Nanobody mutations at a strand surface of a Microbacteriaceae N-acetyltransferase

This site on an N-acetyltransferase from Microbacteriaceae poses a problem of mixed chemistry. Its strands expose leucine and phenylalanine side chains alongside a histidine, an arginine and several glutamates, so a binder has to cover nonpolar surface while accommodating polar and charged neighbours. Every structure, contact and binding outcome described here comes from computational prediction, and none has been measured.

Target sequence: MRKQEPVADDADQTTSVTRNDDESRYEIWVGGTLAGFVAFRQKPGRLSFTHTLIEPEFEGLGLGSVLVRSALDDVVASGDTIVPYCTFVQSWLKRHPEFEGTVDWKPVQQ

Starting nanobody sequence: QVQLQESGGGLVQAGGSLRLSCAASGYTFSDYIMGWYRQAPGKEREFVAAIVPSGSSLYADSVKGRFTISRDNAKNTVYLQMNSLKPEDTAVYYCAAAEPGQELRGGYWGQGTQVTVSS

Co-folded model of the target and the binder:
Amino acid sequence: MRKQEPVADDADQTTSVTRNDDESRYEIWVGGTLAGFVAFRQKPGRLSFTHTLIEPEFEGLGLGSVLVRSALDDVVASGDTIVPYCTFVQSWLKRHPEFEGTVDWKPVQQ
Amino acid sequence: QVQLQESGGGLVQAGGSLRLSCAASGYTFSDYIMGWYRQAPGKEREFVAAIVPSGSSLYADSVKGRFTISRDNAKNTVYLQMNSLKPEDTAVYYCAAAEPGQELRGGYWGQGTQVTVSS
């Protein structure tokens, strides 16, 4: 599966985001290489994002934002409340106030 | 302050195995991202593997399927099991640790342990 990148040069690369329930993470893949993930903890009706990690070779390409956007959209589609412990996810949400998912900030604030 | 101490390096024949350990002290280890980098002579330090507190991990393509990172939070220790070693794995291996929200390479570093793989 291919994802649209902010950079226009995606013709020779496949970028895709997938959910891996066995590893409890969303993964971003570039050309068959796992470039990074955002880890989560699933509870009934609630999904907590805990950590984001992008392989250093892939940093600076906007992949973390692609990953988080896709993961957040998928969580919204499932109907879960988002709990953003992960600081990368927090930062993304603060930059995108138009995001319409249900986000619970209370646990993060303490 | 976090202090990291690597151990388990040495000389090994190609195809062999080694297990590296990195003990963390000075703070509670449980919420840190931990990882391994390596540096061969004349080359830039390169990412090898990282693991988050929940156990989820990420590997460089060059080591995937051969190396396994794990952690023991009760012992404040991260491990790198290295199997099917090749001469190109020869390097100084560095343990790294980062606080939540910090990139791994901008965190704390150990002093390194030498791994030498003979052909």

Numbering runs sequentially along each chain, without an antibody scheme, and residues belong to the nanobody unless marked as the target's. Each candidate adds one mutation to the parent, the best design up to that point.

I33D, in CDR1, scores far below the parent. The isoleucine only grazes target H51, yet with aspartate the nanobody can no longer be placed reliably on the target. So faint a contact hardly explains the drop, and the cost may lie in bringing a charge to a partly covered position.

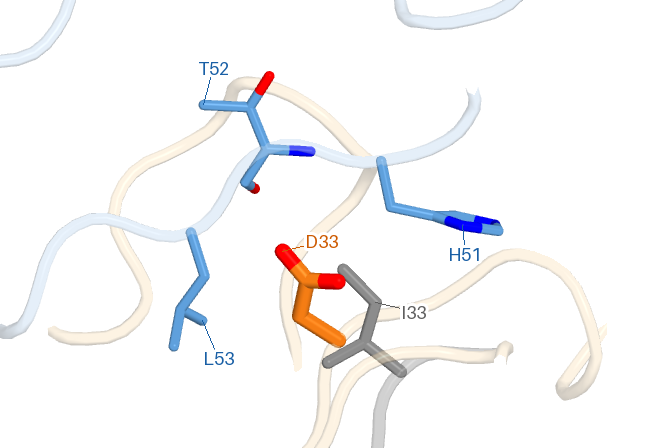
I33D near target H51, T52 and L53, with the old side chain in gray, the new one in orange and the target's residues in blue. These views use one predicted model apiece and draw its polar contacts as dashes; the text follows the consensus of the predictions, so the two can differ.

Y59D, in CDR2, is predicted to be harmless but brings no gain, so the tyrosine stays. It brushes target E55, while aspartate makes no consistent contact. This side chain appears to contribute little to the interface.

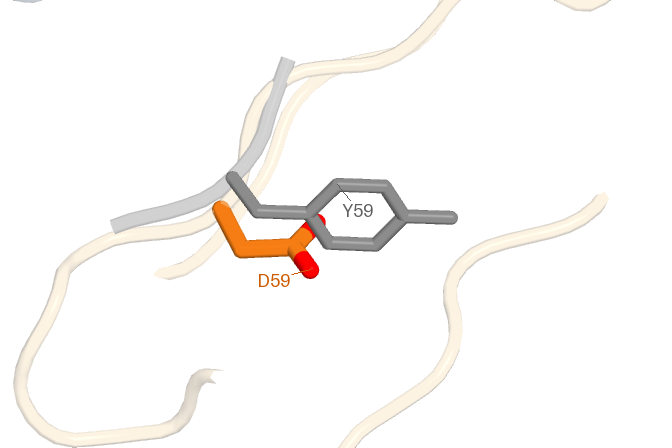
Y59D, with no target residue close enough to be drawn.

S56D makes the nanobody much less likely to bind, by the model. This CDR2 serine hydrogen bonds to target R25 and rests against target F37. Aspartate could in principle pair with the arginine, but no dependable binding arrangement emerges. A carboxylate may be poorly suited to a spot beside an aromatic ring and near target E23.

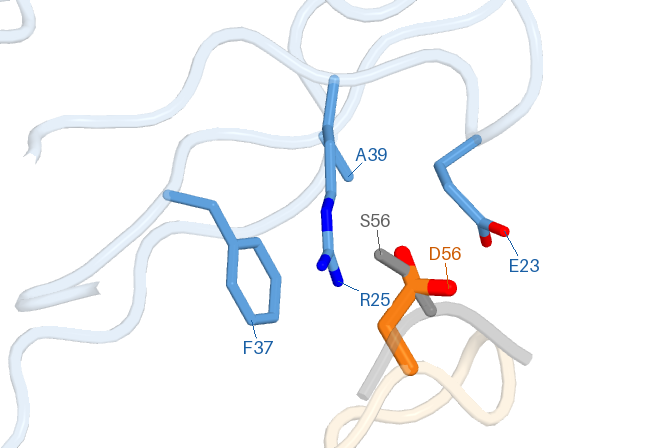
S56D with target E23, R25, F37 and A39.

With S54T, also in CDR2, the modelled interaction gets stronger, and this candidate becomes the parent. Serine has a marginal contact with target A39, whereas threonine lightly meets target T50 and H51. Threonine keeps the hydroxyl and adds a methyl group, which may fill a little space or steady the loop, though contacts this light leave the reason uncertain.

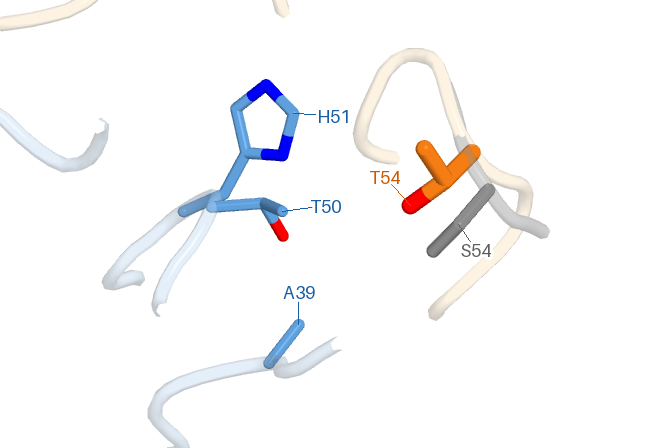
S54T with target A39, T50 and H51.

A50E is predicted to be very harmful. The CDR2 alanine just reaches target L53, and the glutamate variant has no well-defined placement on the target. A longer, charged side chain would probably have to shed water beside that leucine without a polar partner to repay the cost.

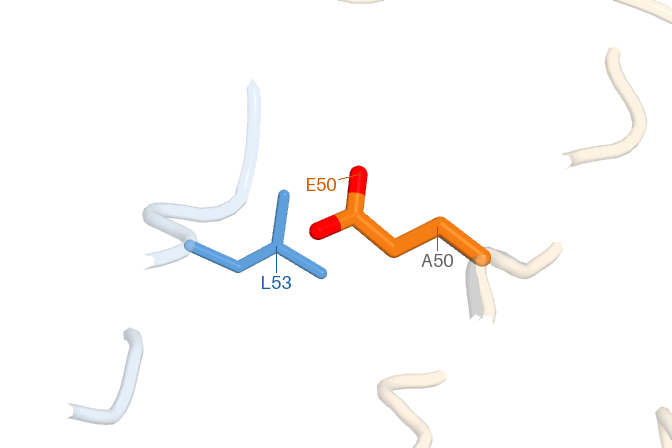
A50E, laid onto the parent's pose, with target L53.

T54A scores below the parent, so threonine is kept. Alanine gives up the light contacts with target T50 and H51. Elsewhere, L58 loses its packing against target G36 and D61 its packing against target T33, although S56 regains a hydrogen bond to target R25 that the parent lacks. Threonine outranks both smaller residues, suggesting that its branched shape helps seat CDR2.

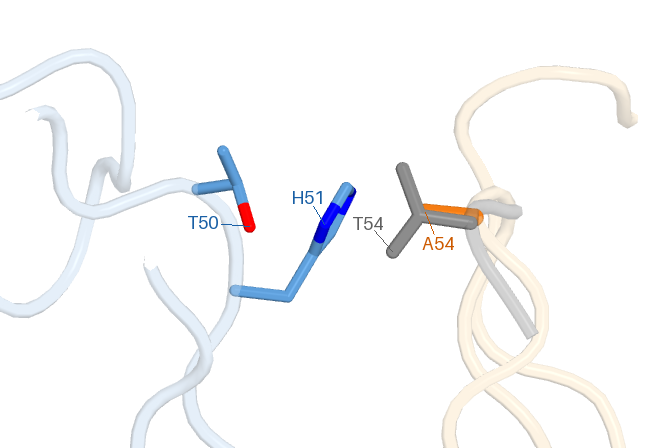
T54A with target T50 and H51.

With P53Q, the modelled interaction gets much weaker. The CDR2 proline lies against target H51, while glutamine only skims target H51 and R41, and the packing of D61 against target T33 is lost. Proline offers a compact nonpolar ring and a constrained backbone, and a flexible polar residue probably replaces neither.

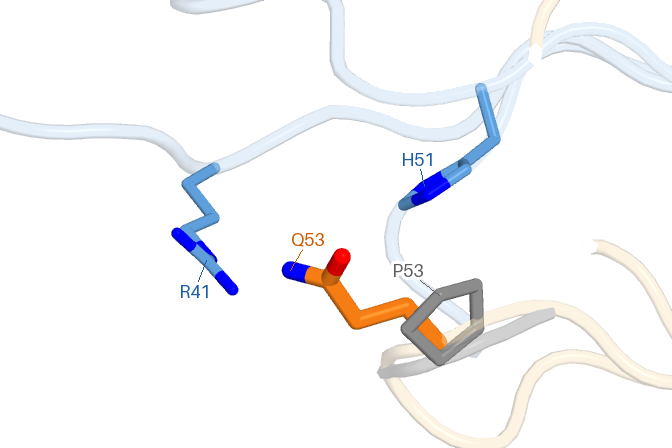
P53Q with target R41 and H51.

L58I leaves the nanobody less likely to bind, by the model. This CDR2 leucine sits among target L34, G36, F37, L53 and E55. Isoleucine retains target L34, F37 and L53 and picks up target A35, but loses target G36 and E55. The two side chains are equal in size and similarly nonpolar, so the position of the branch seems to matter.

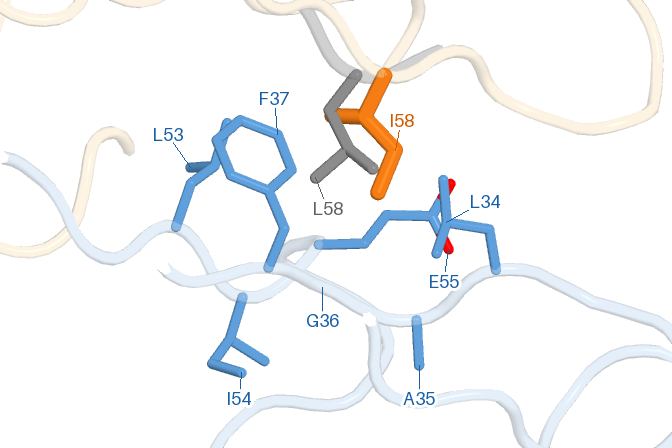
L58I with target L34, A35, G36, F37, L53, I54 and E55.

E103S, in CDR3, is predicted to be helpful, and the parent now carries S54T+E103S. The glutamate lies against target E59, bringing two negative charges together. Serine hydrogen bonds to that same residue, plausibly turning a repulsion into an attraction. Packing also extends elsewhere, with I33 and V52 settling against target L53 and T54 against target H51.

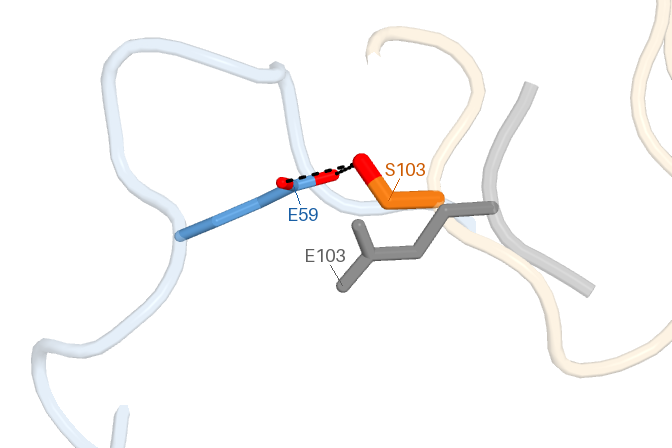
E103S with target E59.

S56L scores far below this parent. Serine rests on target F37, and although leucine might seem a natural partner for that ring, the prediction yields no convincing complex. Taken with the aspartate result, this suggests that the position has little room for a larger side chain, charged or not.

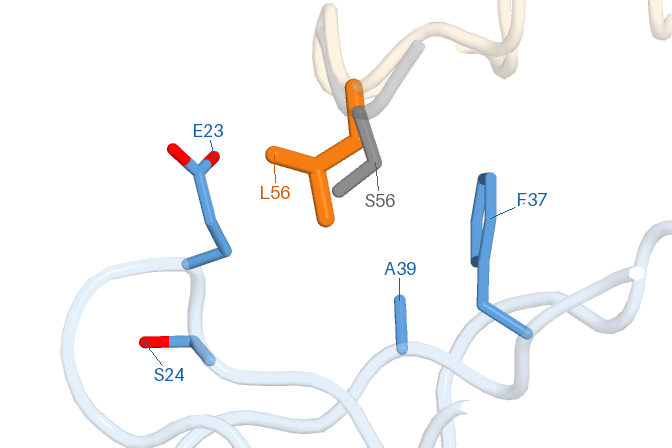
S56L with target E23, S24, F37 and A39.

Y32L, in CDR1, scores about level with the parent and is not carried forward. Neither residue keeps a contact with the target. The packing of T54 on target H51 and the hydrogen bond from S103 to target E59 both disappear without evident cost.

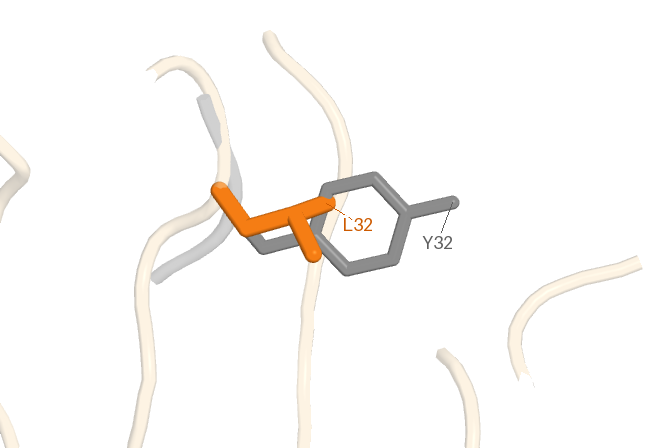
Y32L, with no target residue close enough to be drawn.

I33T leaves the modelled interaction essentially unchanged, and isoleucine stays. Its packing against target L53 fades to a light touch with threonine, and S103 again loses its bond to target E59. Position 33 thus accepts a neutral, branched residue, in contrast to aspartate in the earlier parent. The repeated, harmless loss of the S103 bond also suggests that E103S helps mainly by removing a charge.

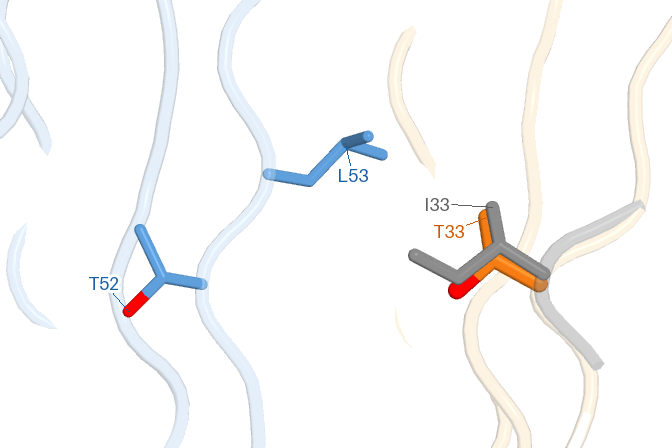
I33T with target T52 and L53.

A50M is predicted to be harmful. Methionine presses against target L53 and P56, where alanine has only a glancing contact with the leucine, so added contact does not mean a better candidate. Its penalty is milder than that of glutamate, consistent with a tight space in which bulk costs something and charged bulk costs more.

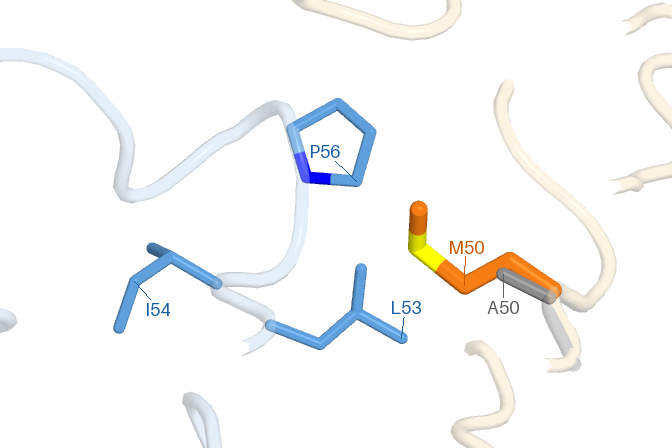
A50M with target L53, I54 and P56.

With S56T, the modelled interaction gets weaker. Threonine keeps the contact with target F37, leans on target R25 and hydrogen bonds to target E23 and R25. However, I33 and V52 lose their packing against target L53, as does T54 against target H51. Even one extra methyl group may shift the nanobody enough to trade useful packing for less valuable polar contacts.

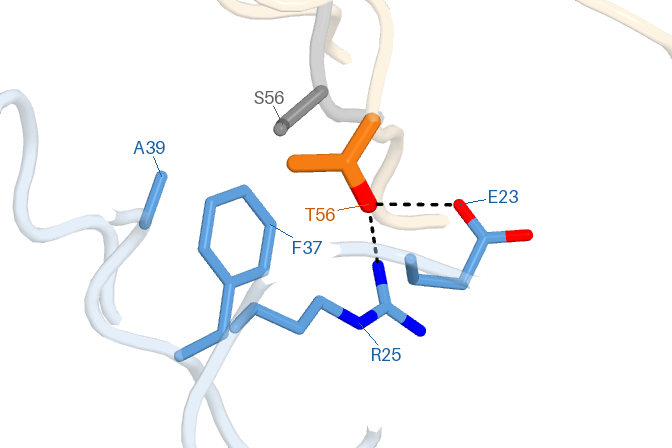
S56T with target E23, R25, F37 and A39.

L58F makes the nanobody far less likely to bind, by the model. Leucine spans target L34, G36, F37, L53 and E55, whereas phenylalanine gives no trustworthy bound structure. The rigid ring is probably too large for this patch, reinforcing the impression from isoleucine that nonpolar character alone is insufficient.

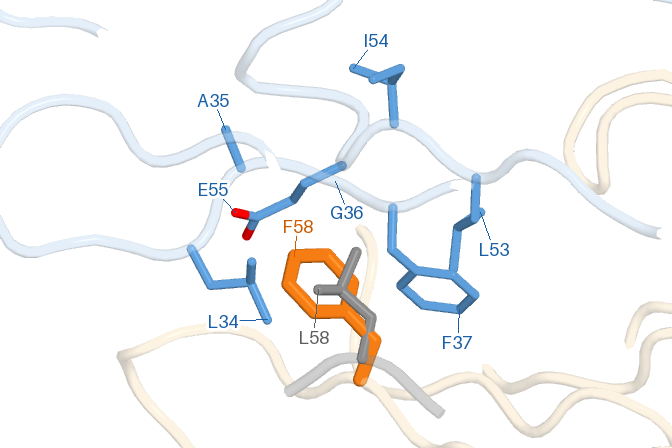
L58F with target L34, A35, G36, F37, L53, I54 and E55.

P53I scores below the parent. Isoleucine only brushes target H51, where proline sits snugly. New hydrogen bonds form from D31 to target H51 and from the F47 backbone to target E57, but evidently do not compensate. The drop is smaller than for glutamine in the earlier parent, so nonpolar character may supply part of what proline offers.

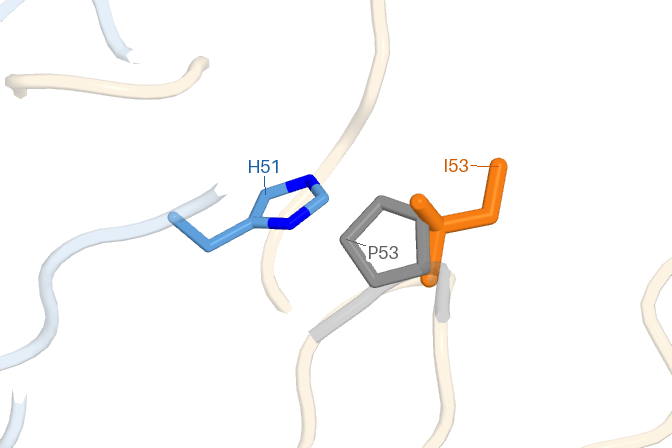
P53I with target H51.

The best design overall is S54T+E103S. It scores far above the starting nanobody, and its interface is predicted with moderate confidence.

Final nanobody sequence: QVQLQESGGGLVQAGGSLRLSCAASGYTFSDYIMGWYRQAPGKEREFVAAIVPTGSSLYADSVKGRFTISRDNAKNTVYLQMNSLKPEDTAVYYCAAAEPGQSLRGGYWGQGTQVTVSS

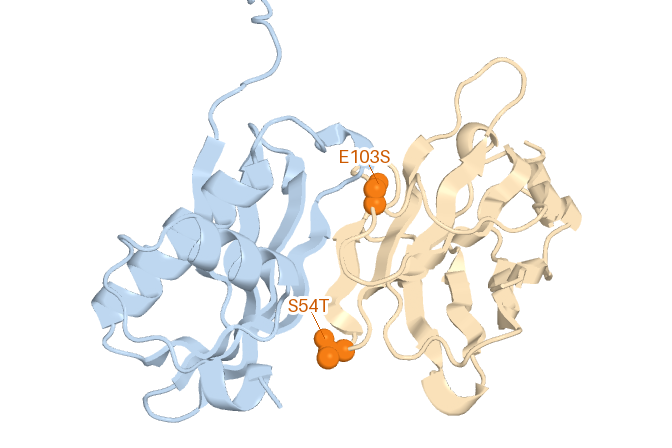
The whole final complex, with the target in pale blue, the nanobody in pale orange and the S54T+E103S side chains as orange spheres.

The predictions favor a binder whose CDR2 fits closely over target F37, H51 and L53. That means leucine at 58 on the nonpolar patch, proline at 53 and threonine at 54 against the histidine, and small residues at 50 and 56, namely alanine and serine. Opposite target E59, they favor neutral serine over glutamate at 103. Position 33 takes isoleucine or threonine, while 32 and 59 each tolerate the one replacement tried.

Other contacts in the final model are untested by mutation. V52 touches target F37, H51 and L53, the S57 backbone hydrogen bonds to target R25, and D61 hydrogen bonds to target T33. Framework Y37 and F47 cover target P56, while R105 in CDR3 bonds to that proline's backbone and forms a salt bridge with target E59.

The predictions argue against acidic side chains at 33, 50, 56 and 103, extra bulk at 50 and 56, and changes of shape at 53 and 58. They favor preserving the close fit of CDR2, even over mutations that offer additional hydrogen bonds or packing.